# Reading a minibinder's interface with succinate dehydrogenase assembly factor 2

The binder covers a patch near the N-terminus of succinate dehydrogenase assembly factor 2 from Leeia. There, two helical stretches and their connecting loop present arginines and acidic residues alongside a tryptophan and other nonpolar side chains.

Target sequence: MSDFDRIRWRSRRGLLELDIILERFLINEWHGLSLEEQAIYVEILEETDNDLLDMLNGRTDTQVAHWVPMIERLRKA

Starting binder, 68 residues: MRKALRKARRLLRKNRHLFSEESVELIESFLDISENATENVPSYVPFYEAWVLELIQLLKREARKAAQ

Backbone model:
């Protein structure tokens, strides 16, 4: 089972709007991410579902400076 | 959805030895999340069922590779 398959299943949270955003991002962009960028994505998955969705819909900003570029990419996906 | 979940769980059980413990945990978590999400919100069913069906195809492919 590939690294993409593992992160794809890890990204299913049970909140449909969030899960659609994450799936679309992974299909389109995962293989183009550096290892550092992939690690940042994994860190971001530690957020609660609602906090993450709020950040991705632009309702809140992250307080973690090194996440900012990844959050911007997720918002555009 | 219930049939797809049963099939996915059976395929995982039969082929558990092909995967790391981490991979098994991820698959089991995904199936549990899919079941829980769709129990309370019927409109979610088509989306999660499609993802479960994709997982079924993955499990079948891994089993075929191991048999070669």

All structures and outcomes here come from a structural model, so they are plausible predictions that no measurement has verified. Each round mutates the template, meaning the best design so far, and is judged against it.

## Around the target's N-terminal end

Binder F19, in a loop, rests against target M1, which binder E62 only grazes. Is the interaction likely to be reinforced by F19Y/E62R?

No, it is likely undermined severely. Neither new residue keeps a steady target contact. Tyrosine's hydroxyl may suit the nonpolar methionine poorly, but the charge reversal could also be responsible.

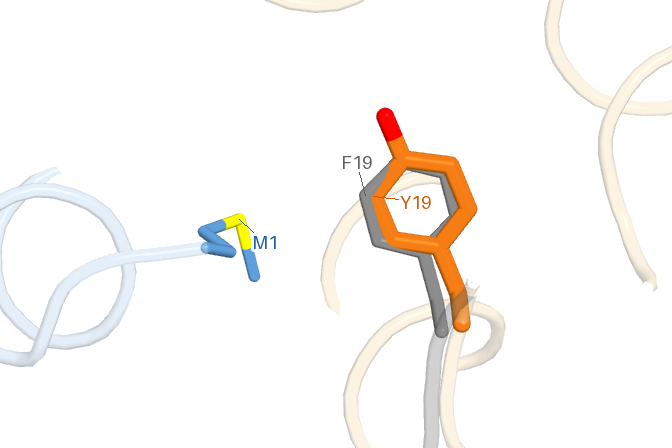
F19Y beside target M1, with the old side chain gray, the new one orange and the target's residues blue. In every panel, a dashed line is a polar contact in that particular model; only those that persist from model to model count as bonds in the text.

Binder S43, on helix 3, has no lasting contact with the target. Would S43D make the binder better?

Probably not; it looks worse. The aspartate makes no steady contact either, so the contacts leave this decline unexplained.

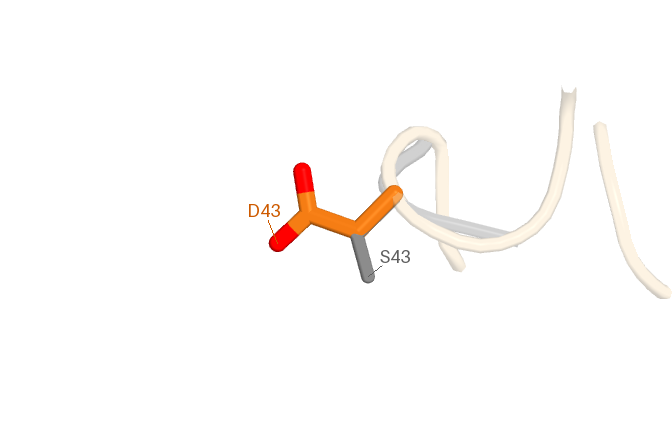
S43D, with no target residue close enough to draw.

Binder E54, on helix 3, forms a salt bridge with target R8. Does E54V weaken or strengthen predicted binding?

It weakens it greatly, and the model cannot place the binder reliably. Valine cannot pair with arginine and favors helices less than glutamate does; either could contribute.

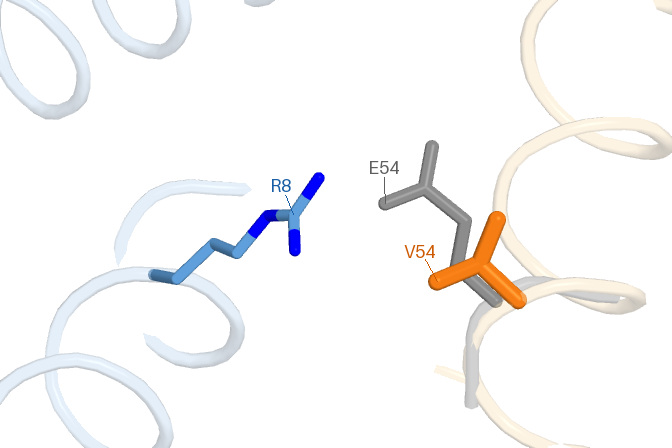
E54V overlaid on the template's pose, near target R8.

Binder F19 touches target M1, while F30 on helix 2 lies against target W9 and R12. Is F19M/F30Y likely to reinforce the interaction?

No, it likely undermines it badly. Y30 keeps its neighbors and adds a hydrogen bond to target R12, but binder M19 and I27 lose target M1, and binder Y48 loses target G14. The lost packing may outweigh the new bond, though neither mutation is tested alone.

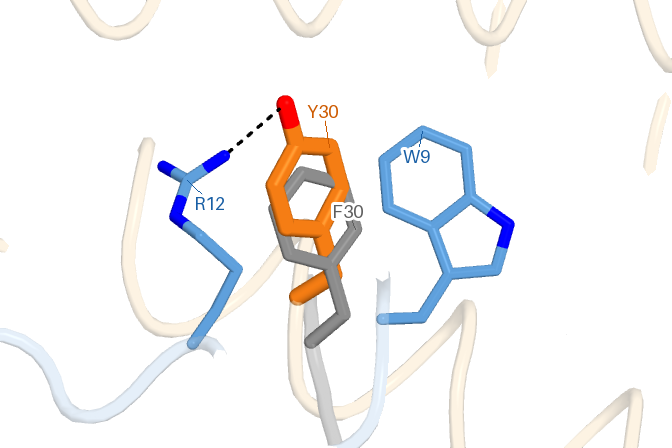
F30Y with target W9 and R12.

## The target's loop and its flanking helices

Binder Y48, on helix 3, sits against target G14 and L16 and hydrogen-bonds to D19; binder E62 skims target M1. Would Y48A/E62R improve the binder?

Probably not; it looks far worse, with no dependable bound arrangement. Losing tyrosine's ring and hydroxyl is a plausible cause, although E62R may share the blame.

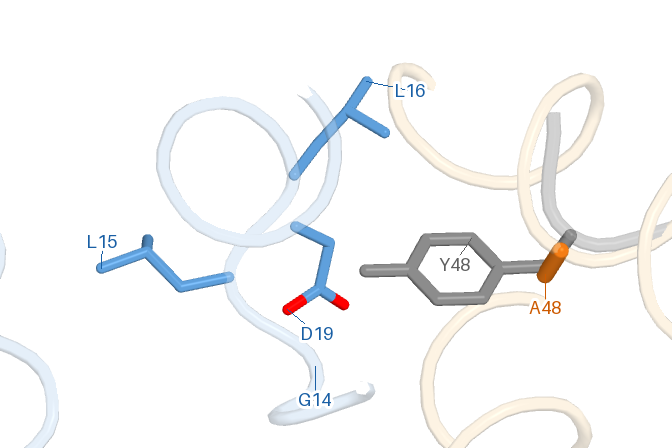
Y48A overlaid on the template's pose, near target G14, L15, L16 and D19.

Binder E22, on helix 2, forms a salt bridge with target R10. Does E22L weaken or strengthen modelled binding?

It weakens it sharply. L22 finds no steady partner, and binder F19 slips off target M1. The charge pair may help position this end of the current template.

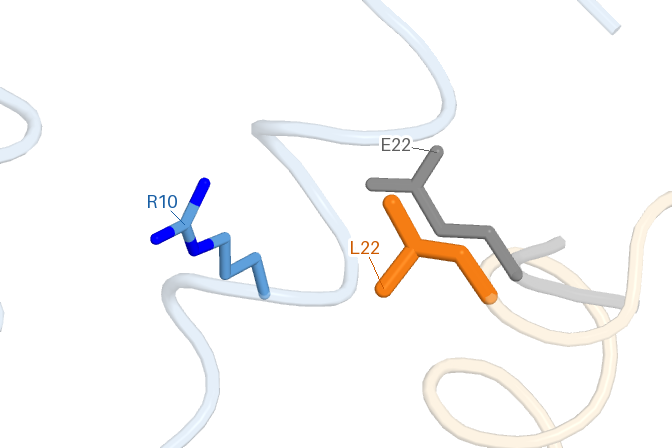
E22L near target R10.

Binder A37, on helix 2, meets target G14, and L58 on helix 3 touches target M1, D5 and W9. Is the interaction likely to be reinforced by A37K/L58I?

No, it is likely much diminished. Both positions keep their partners, but binder I33 loses target R12 and binder Y48 loses target G14. Lysine may be too long or too positive beside this arginine-bearing loop, though isoleucine's branching could matter too.

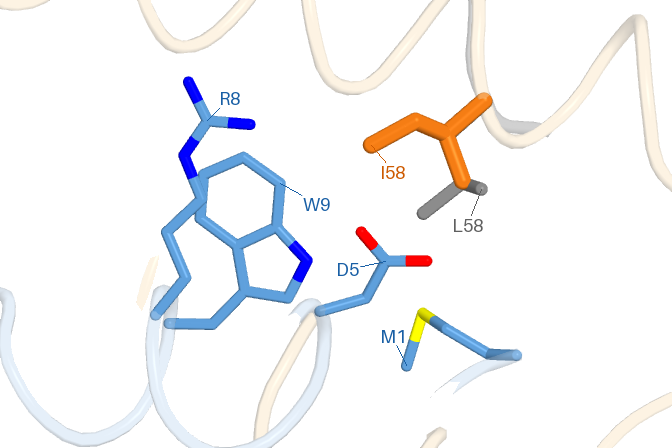
L58I with target M1, D5, R8 and W9.

Binder F30 covers target W9 and R12, and binder E62 brushes target M1. Would F30V/E62L make the binder better?

Probably not; it looks much worse, and its placement becomes uncertain. Valine may be too small to replace a ring against tryptophan and arginine, but its effect cannot be separated from that of E62L.

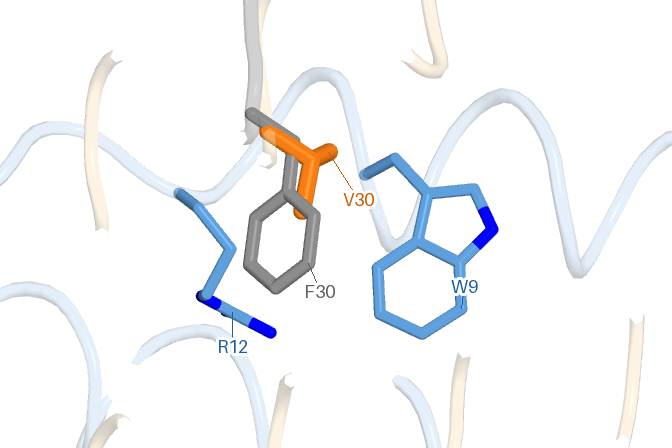
F30V overlaid on the template's pose, near target W9 and R12.

## The periphery and the surroundings of target W9

Binder V45, on helix 3, makes no persistent target contact. Does V45E weaken or strengthen predicted binding?

It strengthens it, and this variant replaces the starting design as the template. E45 has no steady partner either, so contacts do not explain the gain. A simple appeal to negative charge falls short, given S43D.

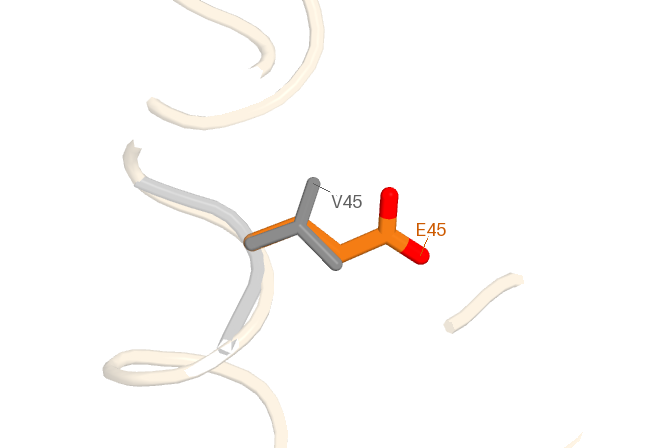
V45E, with no target residue near enough to show.

Binder K14, on helix 1, has no regular target partner, while L26 on helix 2 leans on target R6 and R10. Is K14E/L26I likely to reinforce the interaction?

Yes, it is likely reinforced, and both mutations join V45E in the template. I26 keeps the arginines and reaches target W9, which binder W51 and E54 now touch too, although binder L58 no longer does. Closer packing around the tryptophan may explain the gain, but K14E could contribute.

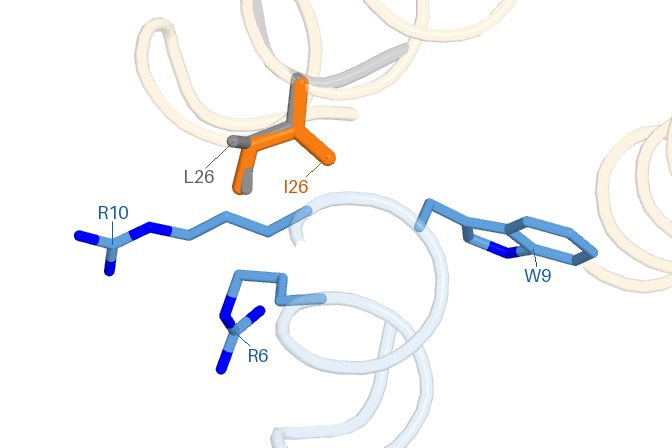
L26I with target R6, W9 and R10.

Binder L58 now lies against target M1 and D5. Would L58D make the binder better?

Probably not; it looks about unchanged, so the template keeps leucine. D58 hydrogen-bonds to target W9 but sits near the similarly charged target D5, and the two effects may cancel.

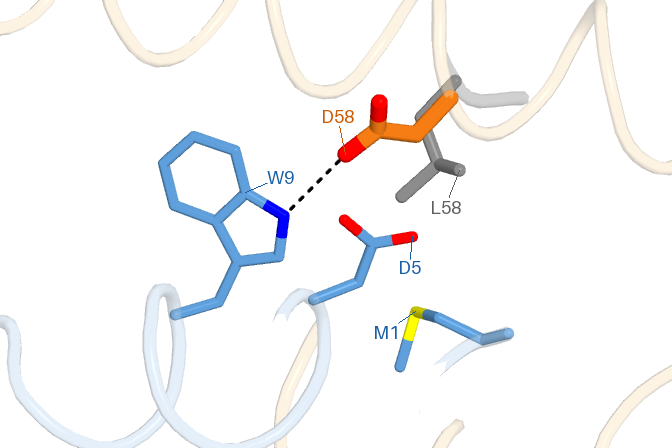
L58D with target M1, D5 and W9.

## The binder's aromatic face

Binder Y48 engages target G14, L16 and D19, while L55 on helix 3 touches target W9. Does Y48H/L55W weaken or strengthen computed binding?

It weakens it greatly, leaving no trustworthy placement. Histidine may lack tyrosine's reach, and the added tryptophan may crowd target W9; either could be responsible.

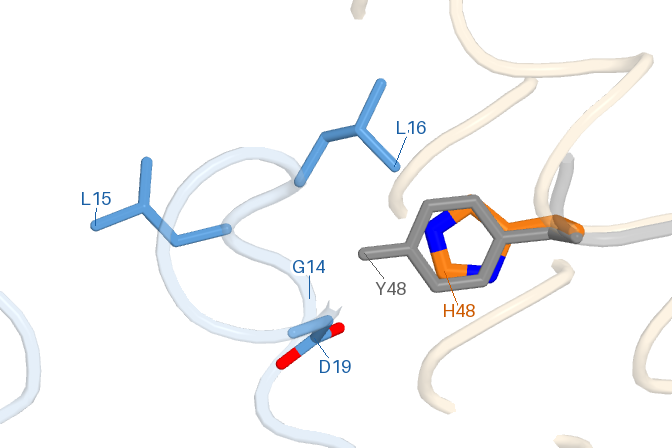
Y48H overlaid on the template's pose, near target G14, L15, L16 and D19.

Binder Y44, on helix 3, rests on target L16, and binder Y48 spans target G14, L16 and D19. Is the interaction likely to be reinforced by Y44I/Y48K?

No, it is likely undermined heavily, and no convincing complex emerges. Lysine could in principle pair with target D19, but removing both rings probably strips too much cover from target L16.

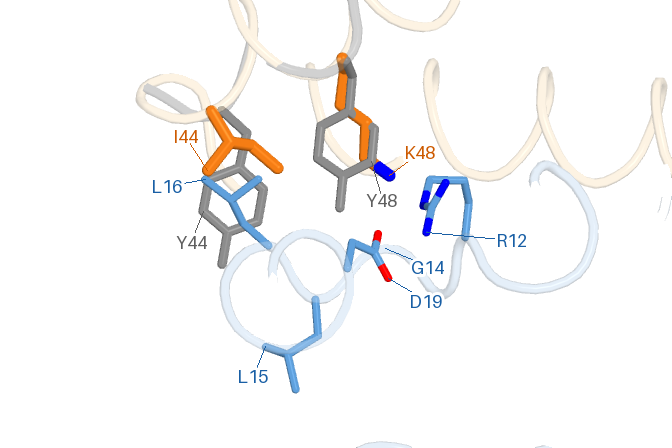
Y44I/Y48K overlaid on the template's pose, near target R12, G14, L15, L16 and D19.

Binder F30 contacts target W9 and R12, and binder L55 also meets W9. Would F30E/L55M improve the binder?

Probably not; it looks far worse, with its position on the target unresolved. As with valine earlier, losing the flat ring may be costly, even with an arginine nearby for glutamate to pair with. The part played by L55M is unknown.

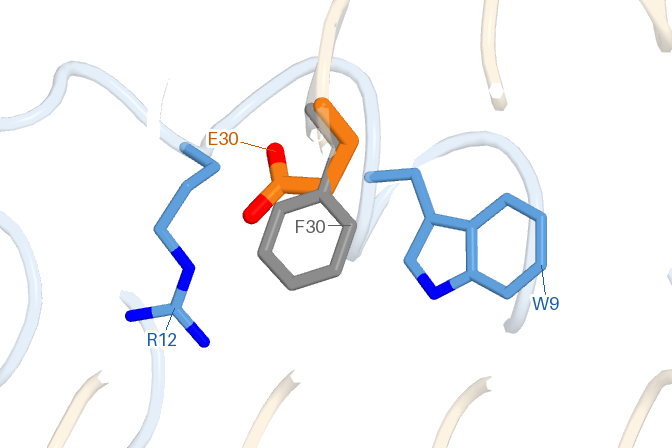
F30E near target W9 and R12.

Binder Y48 lies over target G14 and L16 and hydrogen-bonds to D19. Does Y48V alone weaken or strengthen predicted binding?

It weakens it greatly. V48 has no steady target contact. Binder Y44 picks up target G14 and the bond to D19, but binder I33 loses target R12 and binder W51 loses target L16. This isolated mutation suggests that Y48 seats the surrounding interface in a way its neighbor cannot replace.

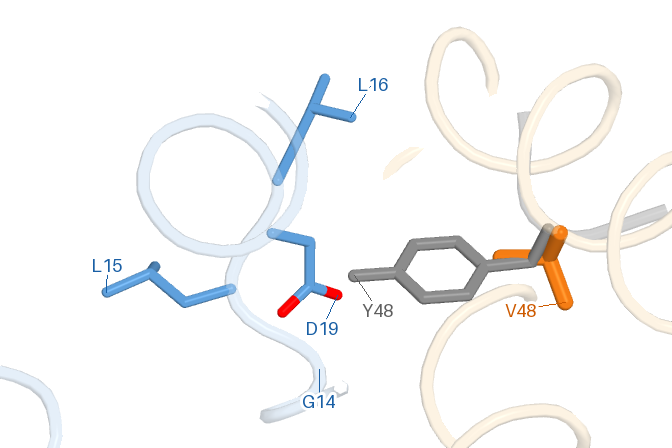
Y48V with target G14, L15, L16 and D19.

Binder Y44 touches target L16, and binder L58 touches target M1 and D5. Is Y44M/L58A likely to reinforce the interaction?

No, it likely undermines it severely, and the model is unsure where the binder sits. Flexible methionine may cover target L16 less well than a ring, while alanine may leave a gap.

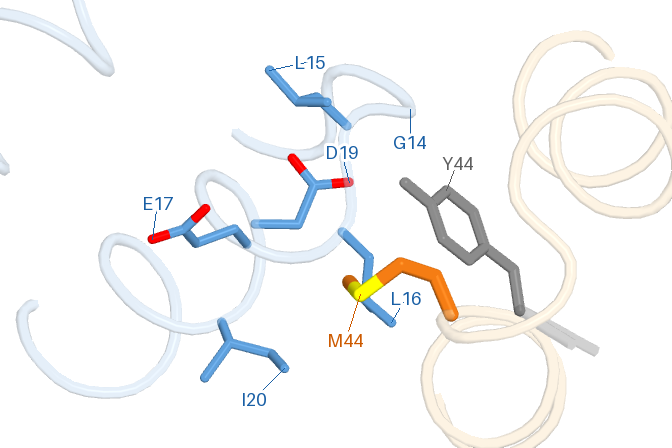
Y44M overlaid on the template's pose, near target G14, L15, L16, E17, D19 and I20.

With binder Y44 still against target L16, and binder L58 against target M1 and D5, would Y44E/L58F make the binder better?

Probably not; it looks much worse and has no reliable docking position. Glutamate plausibly suits target L16 and the nearby acidic residues poorly. The tolerance of L58D also points toward Y44E, but bulky phenylalanine could cause trouble of its own.

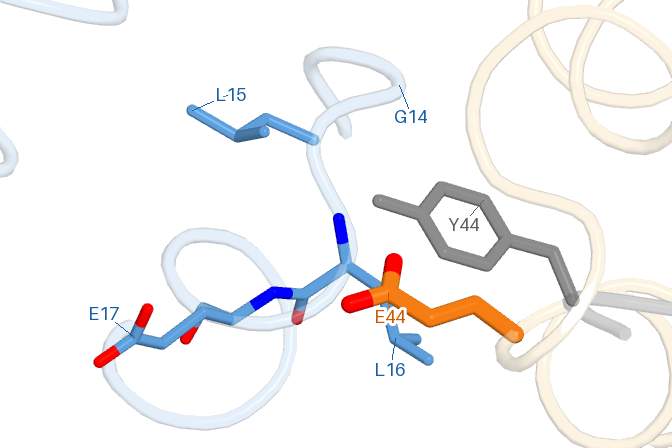
Y44E overlaid on the template's pose, near target G14, L15, L16 and E17.

## The whole interface

The best design carries K14E/L26I/V45E. It is predicted to be far better than the start, with a confidently modelled interface.

Final sequence: MRKALRKARRLLRENRHLFSEESVEIIESFLDISENATENVPSYEPFYEAWVLELIQLLKREARKAAQ

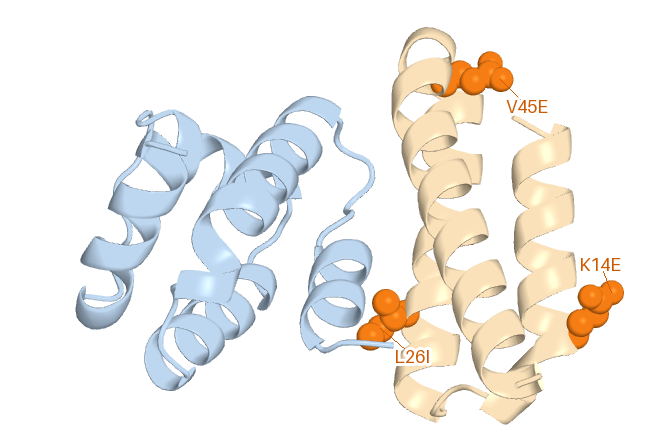
The final complex, with the target pale blue, the binder pale orange and the side chains changed by K14E/L26I/V45E as orange spheres.

The predictions favor aromatic cover for target L16, supplied by binder Y44, F47, Y48 and W51. The clearest case is tyrosine at 48, which also hydrogen-bonds to target D19. Around target W9, they favor nonpolar packing from binder I26, F30, W51 and L55, with glutamate at 54 to pair with target R8. Binder F19 and I27 cover target M1, while binder I33 and A37 meet the target's loop. Binder I27, I33, F47 and W51 are never mutated, so their roles rest on contacts alone.

Outside the contacts, the predictions favor glutamate at binder position 45, and at 14 in combination with I26, but disfavor aspartate at 43. Position 58 tolerates aspartate without benefit. They argue against swapping binder E54 or E22 for the nonpolar residues tried, although E22's salt bridge is absent from the final interface. Most consistently, they favor keeping binder F30, Y44 and Y48: every variant that alters one is predicted to be far worse, though only Y48 is tested alone.